User: The target is a DUF1311 domain-containing protein from Comamonadaceae.

Target sequence: MQRWVVMGLSLWLLAWGAAAQTRGDQAFTCQRAASKIDGLIEDWHAMVLEYQAEAKNPSVLQMWAEHRKGRLKTNFQKHCNRQWENHQAIFVCFSGSVTELGLALCRQVDTNPNDWQYKP

Starting nanobody, numbered sequentially along the chain: QVQLQESGGGSVQAGGSLRLSCVASGSTSGIYITDWYRQAPGKQRELVAGIVNDGSTYYGDFVKGRFTISRDNAKNTVYLQMDSLKPEDTAVYYCAAFYIDSSNNIRVYWGHGTQVTVSS

Here is the predicted structure of the unmutated complex.
């Protein structure tokens, strides 16, 4: 268990540090993160409805509402570009996620002392 | 901290209309989203409609323009206008409020439900 956690964090940090330093990497990451978020938000919202204690950040409700209105993918991409300097790590994490649990756990990689929040 | 009370359910013939009300009491200023769900016997609960505190709305796919959600902030009441009712709309209808507390935690409050029965 500890080996997997250390290995996962190391791979993430290496990918983050090496790839996130260019403007091209920002644009690709934000597009991919927006796609992952839009593709998984229904499952993420269902997880919040069932467990509610997992929702320490109300951003999932805002993203869900945007998704139901057909606006999430575009608005998230804009949000990611606006907040890139403040929250790069969480957006890199979102871009690599494959499950709603993975998305929810991305909050743990945010290094900014001000918690990430989605603002459309 | 939030209590929800549904009303307006009843029996109608197919093609008829009903208006459901969801009255919120208690500390209502933290309510971010109010949803309507329905559950028929032997079926999973499903989203009918939702309204965000900014006034925007969304609907379940089966609604197809037949239902309209609205809110009267002065009365702390969310309405579901249901038109062109079909027998398959027969279910218990629940309102749910997604509340965001001062620590940014999501809490979900449920009403007790109101029965809607649509006869052929």
């Amino acid at each position: 268990m500890q080996r997997w956690v250390v290995m996962g964090l190391s791979l993430w940090l290496l990918a983050w540090g090496a790839a996130a330093q260019t403007r091209g990497d920002q644009a690709f990451t934000c597009q991919r993160a927006a796609s992952k978020i839009d593709g998984l938000i229904e499952d993420w919202h269902a997880m919040v409805l069932e467990y509610q204690a997992e929702a320490k950040n109300p951003s999932v409700l805002q993203m869900w509402a945007e998704h139901r209105k057909g606006r999430l993918k575009t608005n998230f991409q804009k949000h990611c570009n606006r907040q890139w300097e403040n929250h790069q790590a969480i957006f890199v994490c979102f871009s690599g996620s494959v499950t709603e649990l993975g998305l929810a756990l991305c909050r743990q990689v945010d290094t900014n002392p001000n918690d990430w929040q989605y603002k459309p | 901290q939030v209590q929800l009370q549904e009303s307006g359910g009843g029996s109608v013939q197919a093609g008829g209309s009903l208006r459901l009300s969801c009255v919120a009491s208690g500390s209502t200023s933290g309510i971010y989203i109010t949803d309507w769900y329905r559950q028929a016997p032997g079926k999973q609960r499903e989203l009918v409609a939702g309204i965000v505190n900014d006034g925007s709305t969304y609907y379940g796919d089966f609604v197809k323009g037949r239902f309209t959600i609205s809110r009267d902030n002065a009365k702390n009441t969310v309405y579901l206008q249901m038109d062109s009712l079909k027998p398959e709309d027969t279910a218990v209808y629940y309102c749910a409020a997604f509340y965001i507390d001062s620590s940014n935690n999501i809490r979900v409050y449920w009403g007790h439900g109101t029965q809607v029965t649509v006869s052929s």

Model: Every structure and binding outcome here is predicted by computation, and none is measured.

User: The first design swaps S to Y at position 56 and Y to R at position 58, both in CDR2. The starting binder has no reliable pose, so neither has known contacts. Would binding get stronger?

Model: No, it is predicted to weaken. The variant has no reliable pose either, so contacts cannot explain why. The starting sequence remains the working design.

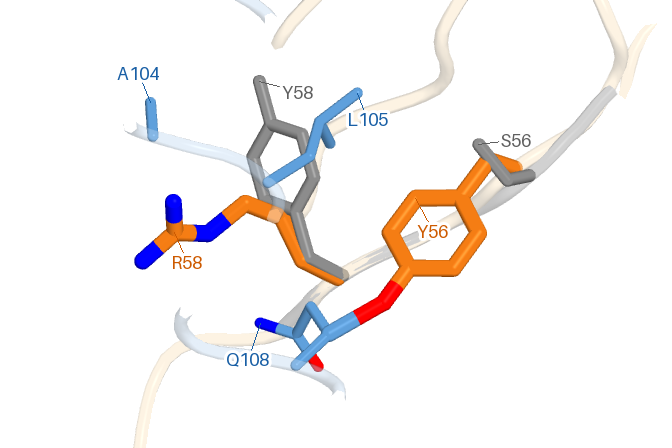
S to Y at position 56 and Y to R at position 58 near target A104, L105 and Q108, with the old binder overlaid on the new pose, old side chains gray, new ones orange and target residues blue. Only one of the repeated predictions is pictured each time, with dashes for its possible hydrogen bonds; some don't hold up in repeat predictions, and the text doesn't count them.

User: In CDR3, also without known contacts, do F to Y at position 98 and N to I at position 105 leave binding intact?

Model: No, they are predicted to impair it. The placement stays uncertain, leaving no structural explanation, and both swaps are dropped.

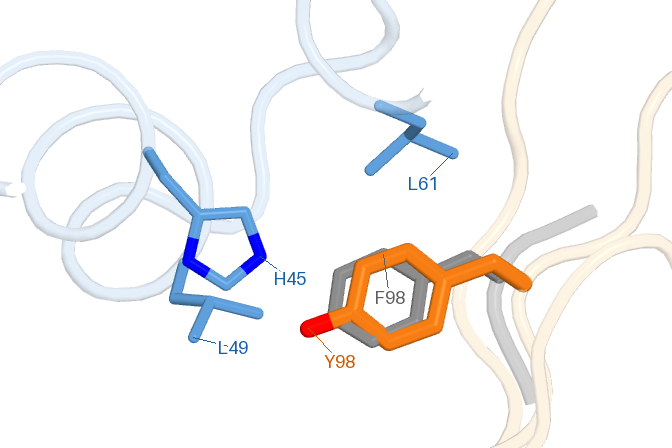
F to Y at position 98, with target H45, L49 and L61.

User: Would D to E at position 35, a CDR1 residue with no established partners, hurt binding?

Model: No, it should help greatly. A credible pose appears, with E35 hydrogen bonding to the target's H45 and W64. The extra methylene probably lets the carboxylate reach both ring NH groups. This becomes the working design.

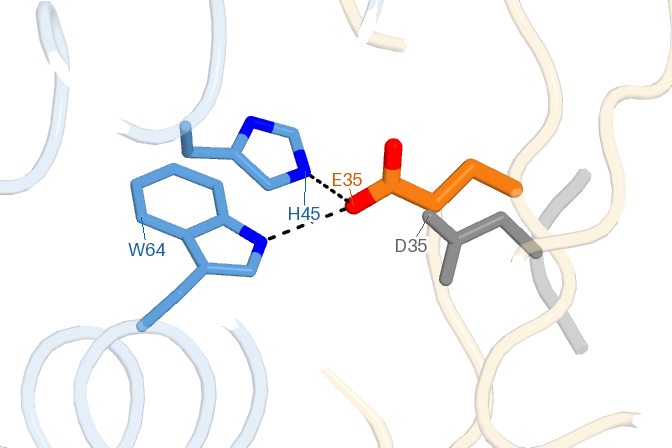
D to E at position 35, with target H45 and W64.

User: In that pose, binder Y59 makes a backbone hydrogen bond to target R68, and binder N104 rests on target P58. Would Y to H at position 59 and N to G at position 104 disrupt binding?

Model: No, predicted binding looks undisturbed. H59 keeps the bond, which needs no particular side chain, while G104 only grazes target residues 55 to 58. Neither original side chain seems essential, but with no gain, the working design stays.

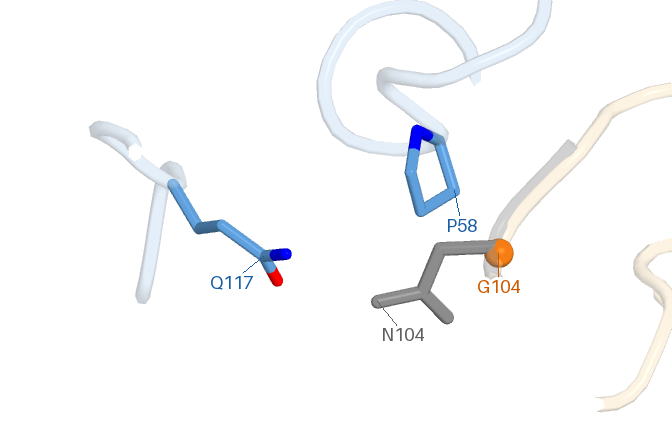
N to G at position 104, with target P58 and Q117.

User: Binder F98 packs against target H45, V48, L49 and L61. Tell me whether F to T at position 98, with N to Y at position 104 beside target P58, affects binding.

Model: It seems to: predicted binding weakens sharply. Y104 still meets P58, but T98 reaches only L61, and binder E35 loses its bond to H45. Small, polar threonine may underfill this mostly hydrophobic patch, though either swap could be responsible. Neither is kept.

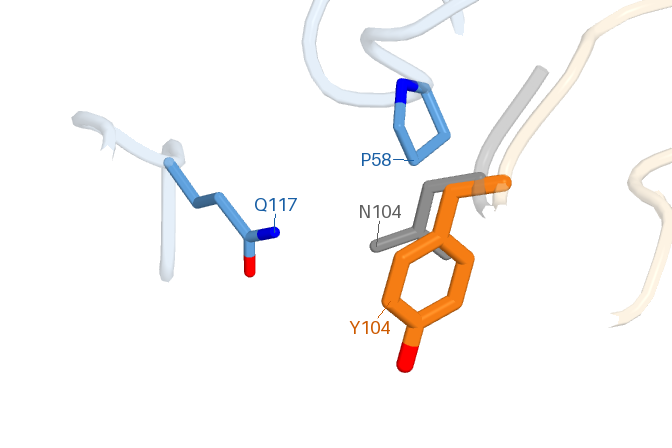
N to Y at position 104, with target P58 and Q117.

User: Binder I106 lies against target V48, P58 and L61, and pairs backbones with A55. Tag I to A at position 106 as better, worse or tie.

Model: Worse, and by a wide predicted margin. The model can no longer place the binder reliably. A lone methyl group probably buries too little of that nonpolar surface to anchor CDR3, so I106 stays.

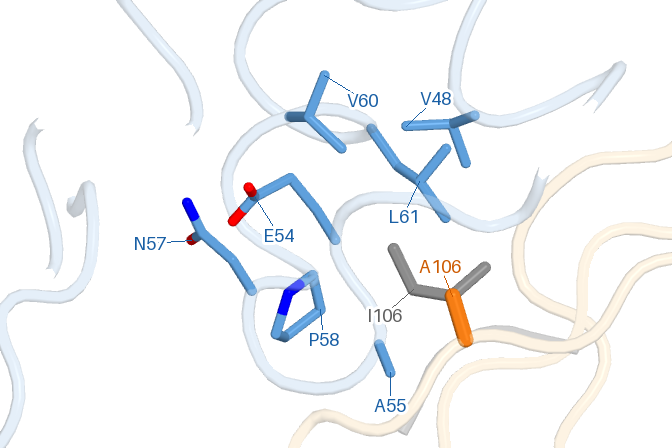
I to A at position 106, overlaid on the earlier pose near target V48, P58 and L61.

User: Binder D54 forms a salt bridge with target K69, Y58 hydrogen bonds to W64 and packs against W64 and R68, and N104 touches P58. With D to N at position 54, Y to Q at position 58 and N to D at position 104, would binding get stronger?

Model: No, it is expected to weaken greatly, and the pose becomes uncertain. Losing the charge facing K69 and the ring against W64 could both matter, but their effects cannot be separated. All three swaps are discarded.

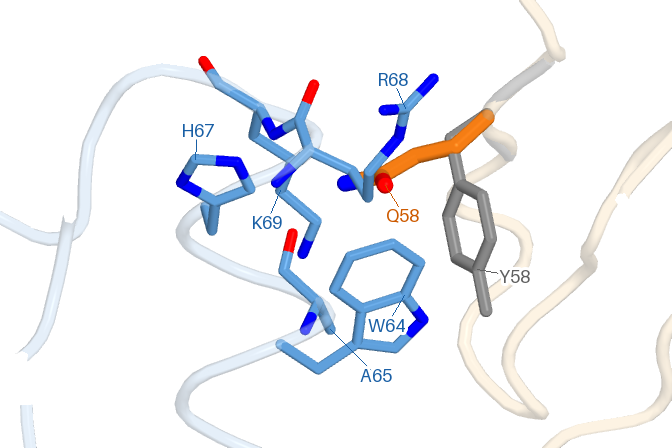
Y to Q at position 58, overlaid on the earlier pose near target W64, R68 and K69.

User: Do Y to R at position 58 and Y to N at position 59 leave binding intact? These are the ring against target W64 and R68, and the residue whose backbone bonds to R68.

Model: No, they severely impair predicted binding, and no dependable pose remains. Arginine would put a positive charge beside the target's R68 while removing the ring, a plausible cause, although N59 may contribute. The working design is unchanged.

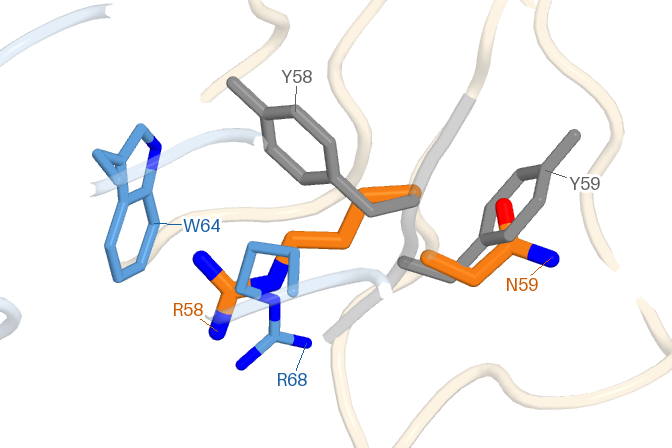
Y to R at position 58 and Y to N at position 59, overlaid on the earlier pose near target W64 and R68.

User: Binder E35 bonds to target H45 and W64, N105 brushes A55 and K56, and R107 brushes Q52. Would E to D at position 35, N to Y at position 105 and R to K at position 107 hurt?

Model: Yes, they are predicted to hurt badly. Y105 settles against K56 and K107 still skims Q52, but D35 loses both hydrogen bonds and hardly reaches W64. Binder F98 also slips off V48. The shorter acid is the likeliest cause, given the earlier swap at 35 alone. None is retained.

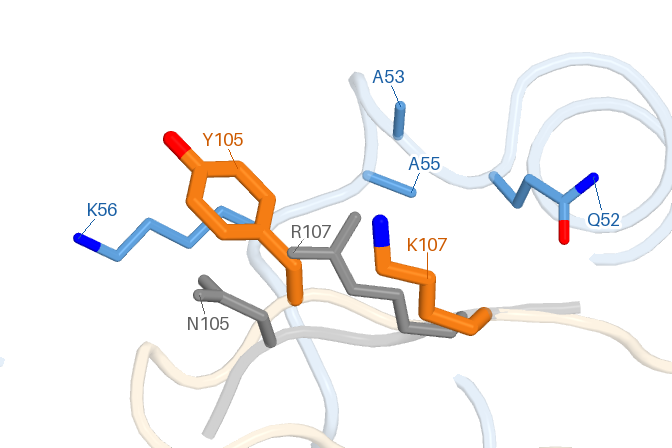
N to Y at position 105 and R to K at position 107, with target Q52, A53, A55 and K56.

User: Would Y to D at position 58, F to T at position 98 and N to Y at position 105 disrupt binding? The old rings cover target W64 and R68, and the patch around L61, respectively, while N105 grazes A55 and K56.

Model: Yes, modelled binding is heavily disrupted, with no trustworthy placement. Replacing two packing rings with small polar groups probably costs too much buried surface, though no single swap can be blamed. These are dropped too.

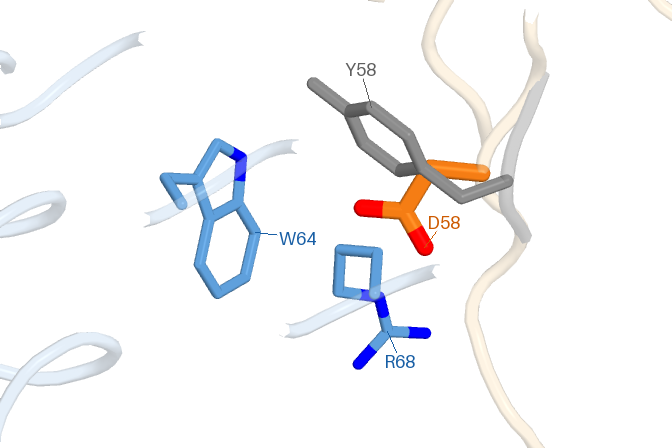
Y to D at position 58, overlaid on the earlier pose near target W64 and R68.

User: Tell me whether F to L at position 98 alone affects binding. The ring touches target H45, V48, L49 and L61.

Model: It seems to: predicted binding falls steeply and the pose turns unreliable. Leucine is hydrophobic but smaller, so with these particular neighbors it may leave the patch underfilled. The working design keeps F98.

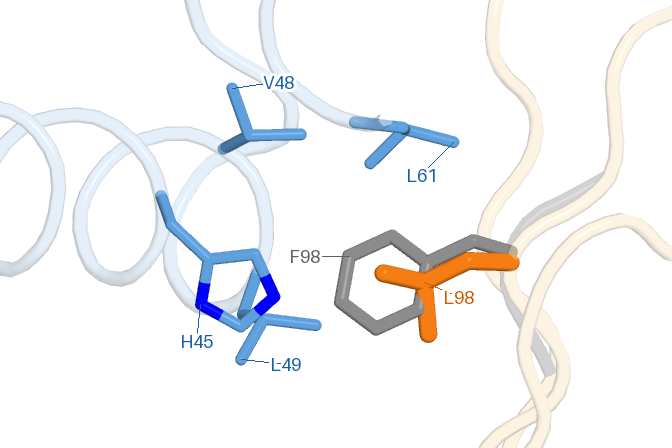
F to L at position 98, with target H45, V48, L49 and L61.

User: Binder Y32 in CDR1 packs against target L61 and Q62, and Y58 both packs on W64 and R68 and hydrogen bonds to W64. Tag Y to F at position 32 plus Y to F at position 58: better, worse or tie?

Model: Better, by prediction. Both rings keep their packing partners, although F58 gives up the hydrogen bond. Binder V52 gains contact with target A65, while F98 loses V48. The rings seem to matter more than their hydroxyls, but the credit cannot be divided. Both swaps enter the working design.

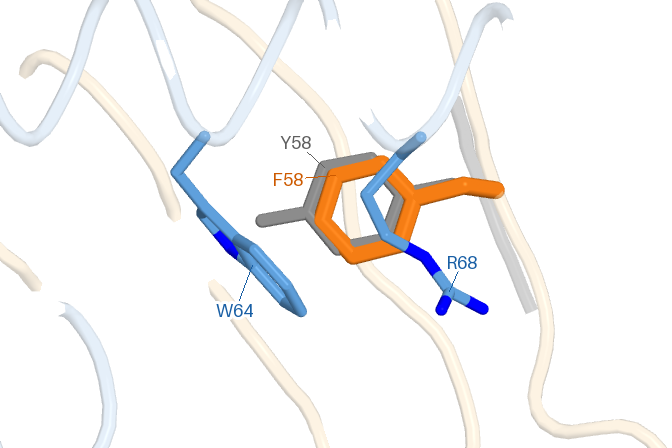
Y to F at position 58, with target W64 and R68.

User: Binder I100 in CDR3 sits against target P58 and L61. With I to Y at position 100, would binding get stronger?

Model: No, it should weaken considerably, and the binder loses its well-defined pose. Tyrosine may be too bulky for a spot that suits a compact aliphatic group. I100 stays.

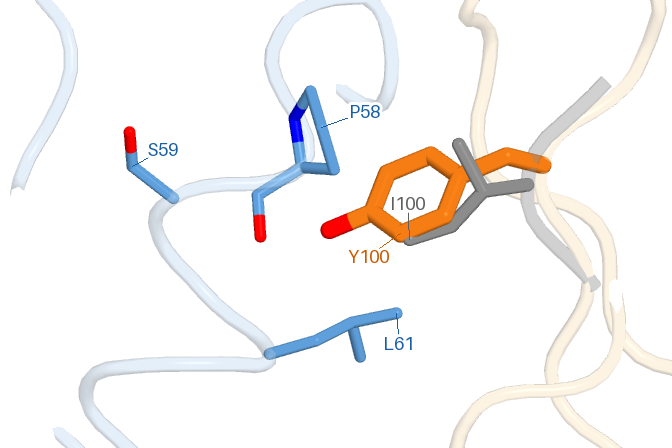
I to Y at position 100, overlaid on the earlier pose near target P58, S59 and L61.

User: Binder S56 hydrogen bonds to target K69, and F98 now contacts H45, L49 and L61. Do S to D at position 56 and F to K at position 98 leave binding intact?

Model: No, the predicted damage is large, and no clear pose survives. Aspartate could in principle pair with K69, whereas burying lysine among leucines is costly. That makes K98 the likelier problem, without proving it. Both are set aside.

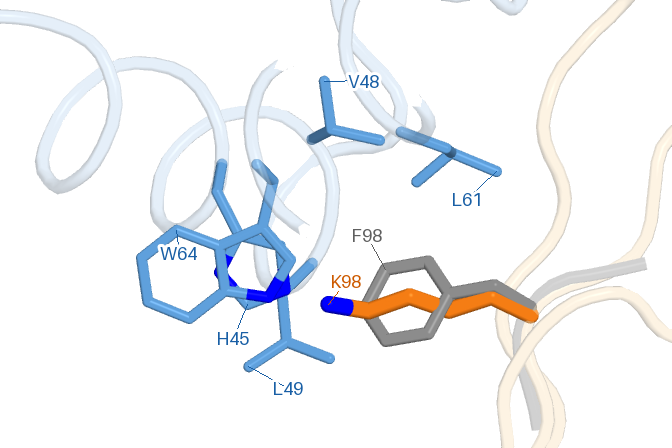
F to K at position 98, overlaid on the earlier pose near target H45, L49 and L61.

User: Binder N105 skims target A55 and K56, while I106 packs against V48, A55, P58 and L61 and pairs backbones with A55. Would N to S at position 105 and I to T at position 106 hurt?

Model: Yes, they are predicted to hurt a great deal. S105 remains peripheral. T106 keeps the backbone bond and touches P58 and L61, but no longer packs on V48 or A55. Binder V108 loses its packing on target Q52, and a new bond from binder N104 to target Q117 does not compensate. A hydroxyl probably suits this greasy site poorly. The working design stands.

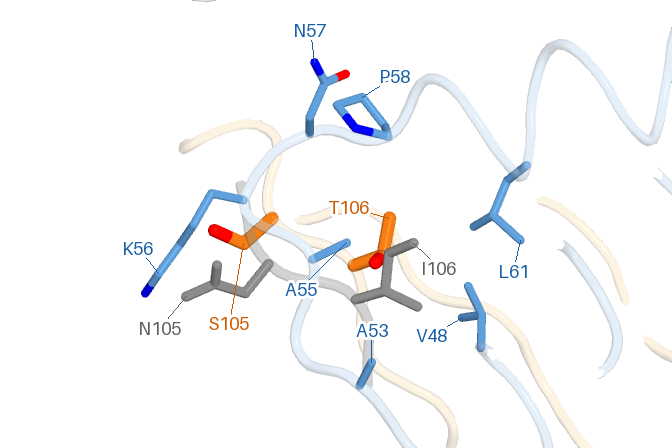
N to S at position 105 and I to T at position 106, with target V48, A55, K56, P58 and L61.

User: Binder F32 contacts target L61 and Q62, V52 contacts A65, and D54 pairs with K69. Would F to V at position 32, V to P at position 52 and D to N at position 54 disrupt binding?

Model: Yes, severely in the prediction, which finds no convincing pose. Proline may distort CDR2, and asparagine cannot form the salt bridge, but each swap's share is unknown. None carries forward.

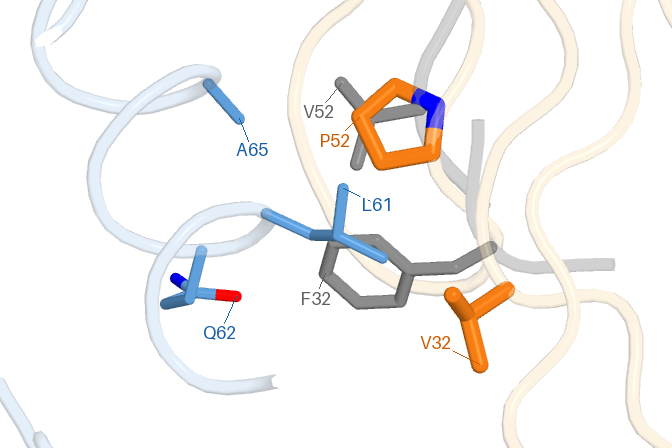
F to V at position 32 and V to P at position 52, with target L61, Q62 and A65.

User: Tell me whether F to L at position 32 and I to G at position 106 affect binding. Both old residues touch target L61, with F32 also on Q62 and I106 on V48, A55 and P58.

Model: They seem to: computed binding drops sharply and the placement becomes doubtful. Glycine removes the side chain and loosens the loop, which fits the loss with alanine here, though L32 may add to it. Neither is adopted.

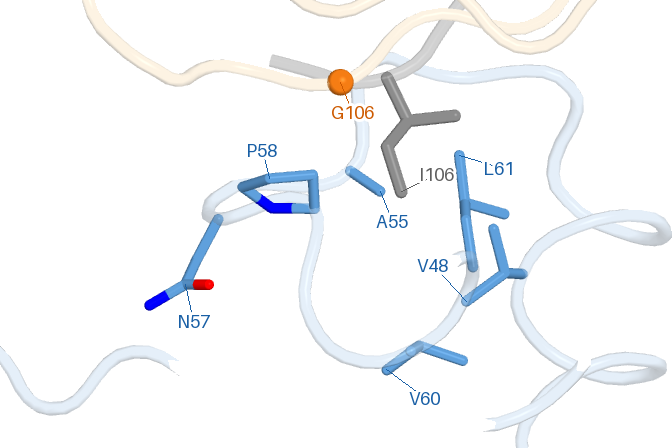
I to G at position 106, with target V48, A55, P58 and L61.

User: Binder F32, F98 and I106 all meet target L61, and also reach Q62, H45 and L49, and V48, A55 and P58, respectively. Tag F to Q at position 32, F to L at position 98 and I to V at position 106: better, worse or tie?

Model: Better, with a large predicted gain. All three new residues touch L61. V106 also packs on target E54 and pairs backbones with it instead of A55. Binder S103 and N105 gain hydrogen bonds to target K56, and binder V108 picks up V48. Since L98 alone fares poorly in an earlier design, the smaller side chains probably work together, letting CDR3 settle differently. This becomes the working design.

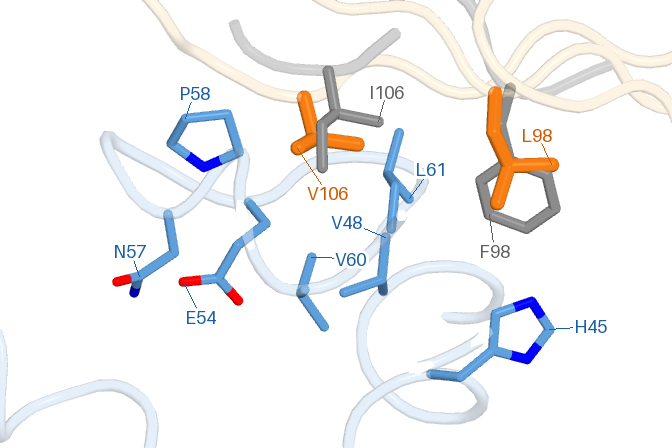
F to L at position 98 and I to V at position 106, with target H45, V48, E54, P58 and L61.

User: Which design is best overall?

Model: That last one, predicted to bind far better than the start and with a well-defined interface. It carries Q32, E35, F58, L98 and V106.

Final sequence: QVQLQESGGGSVQAGGSLRLSCVASGSTSGIQITEWYRQAPGKQRELVAGIVNDGSTFYGDFVKGRFTISRDNAKNTVYLQMDSLKPEDTAVYYCAALYIDSSNNVRVYWGHGTQVTVSS

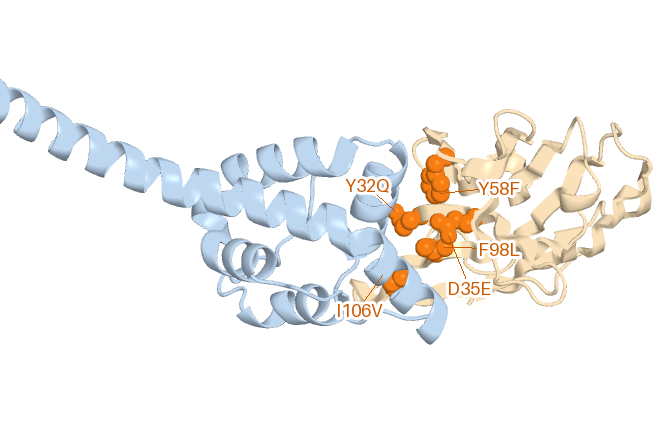
The final complex, with the target pale blue, the binder pale orange and side chains that differ from the start as orange spheres.

User: What does this target want from a binder?

Model: The predictions favor glutamate at binder position 35, long enough to hydrogen bond to target H45 and W64. They also favor close packing around the target's helical L61, supplied by binder Q32, I33, L98, I100 and V106, with V108 covering target V48 and L49.

In CDR2, they favor an aromatic ring at 58 against target W64 and R68, with no hydroxyl needed, and D54 and S56 facing target K69. CDR3 adds backbone bonds to the target's loop at Q52, E54 and K56.

They disfavor aspartate at 35, tyrosine at 100 and tiny residues at 106. Designs with nonaromatic polar or charged residues at 58, 98 or 106 also fare poorly, though always alongside other swaps. Side chains around target L61 are best judged together, since a size that fails with one set of neighbors can fit with another.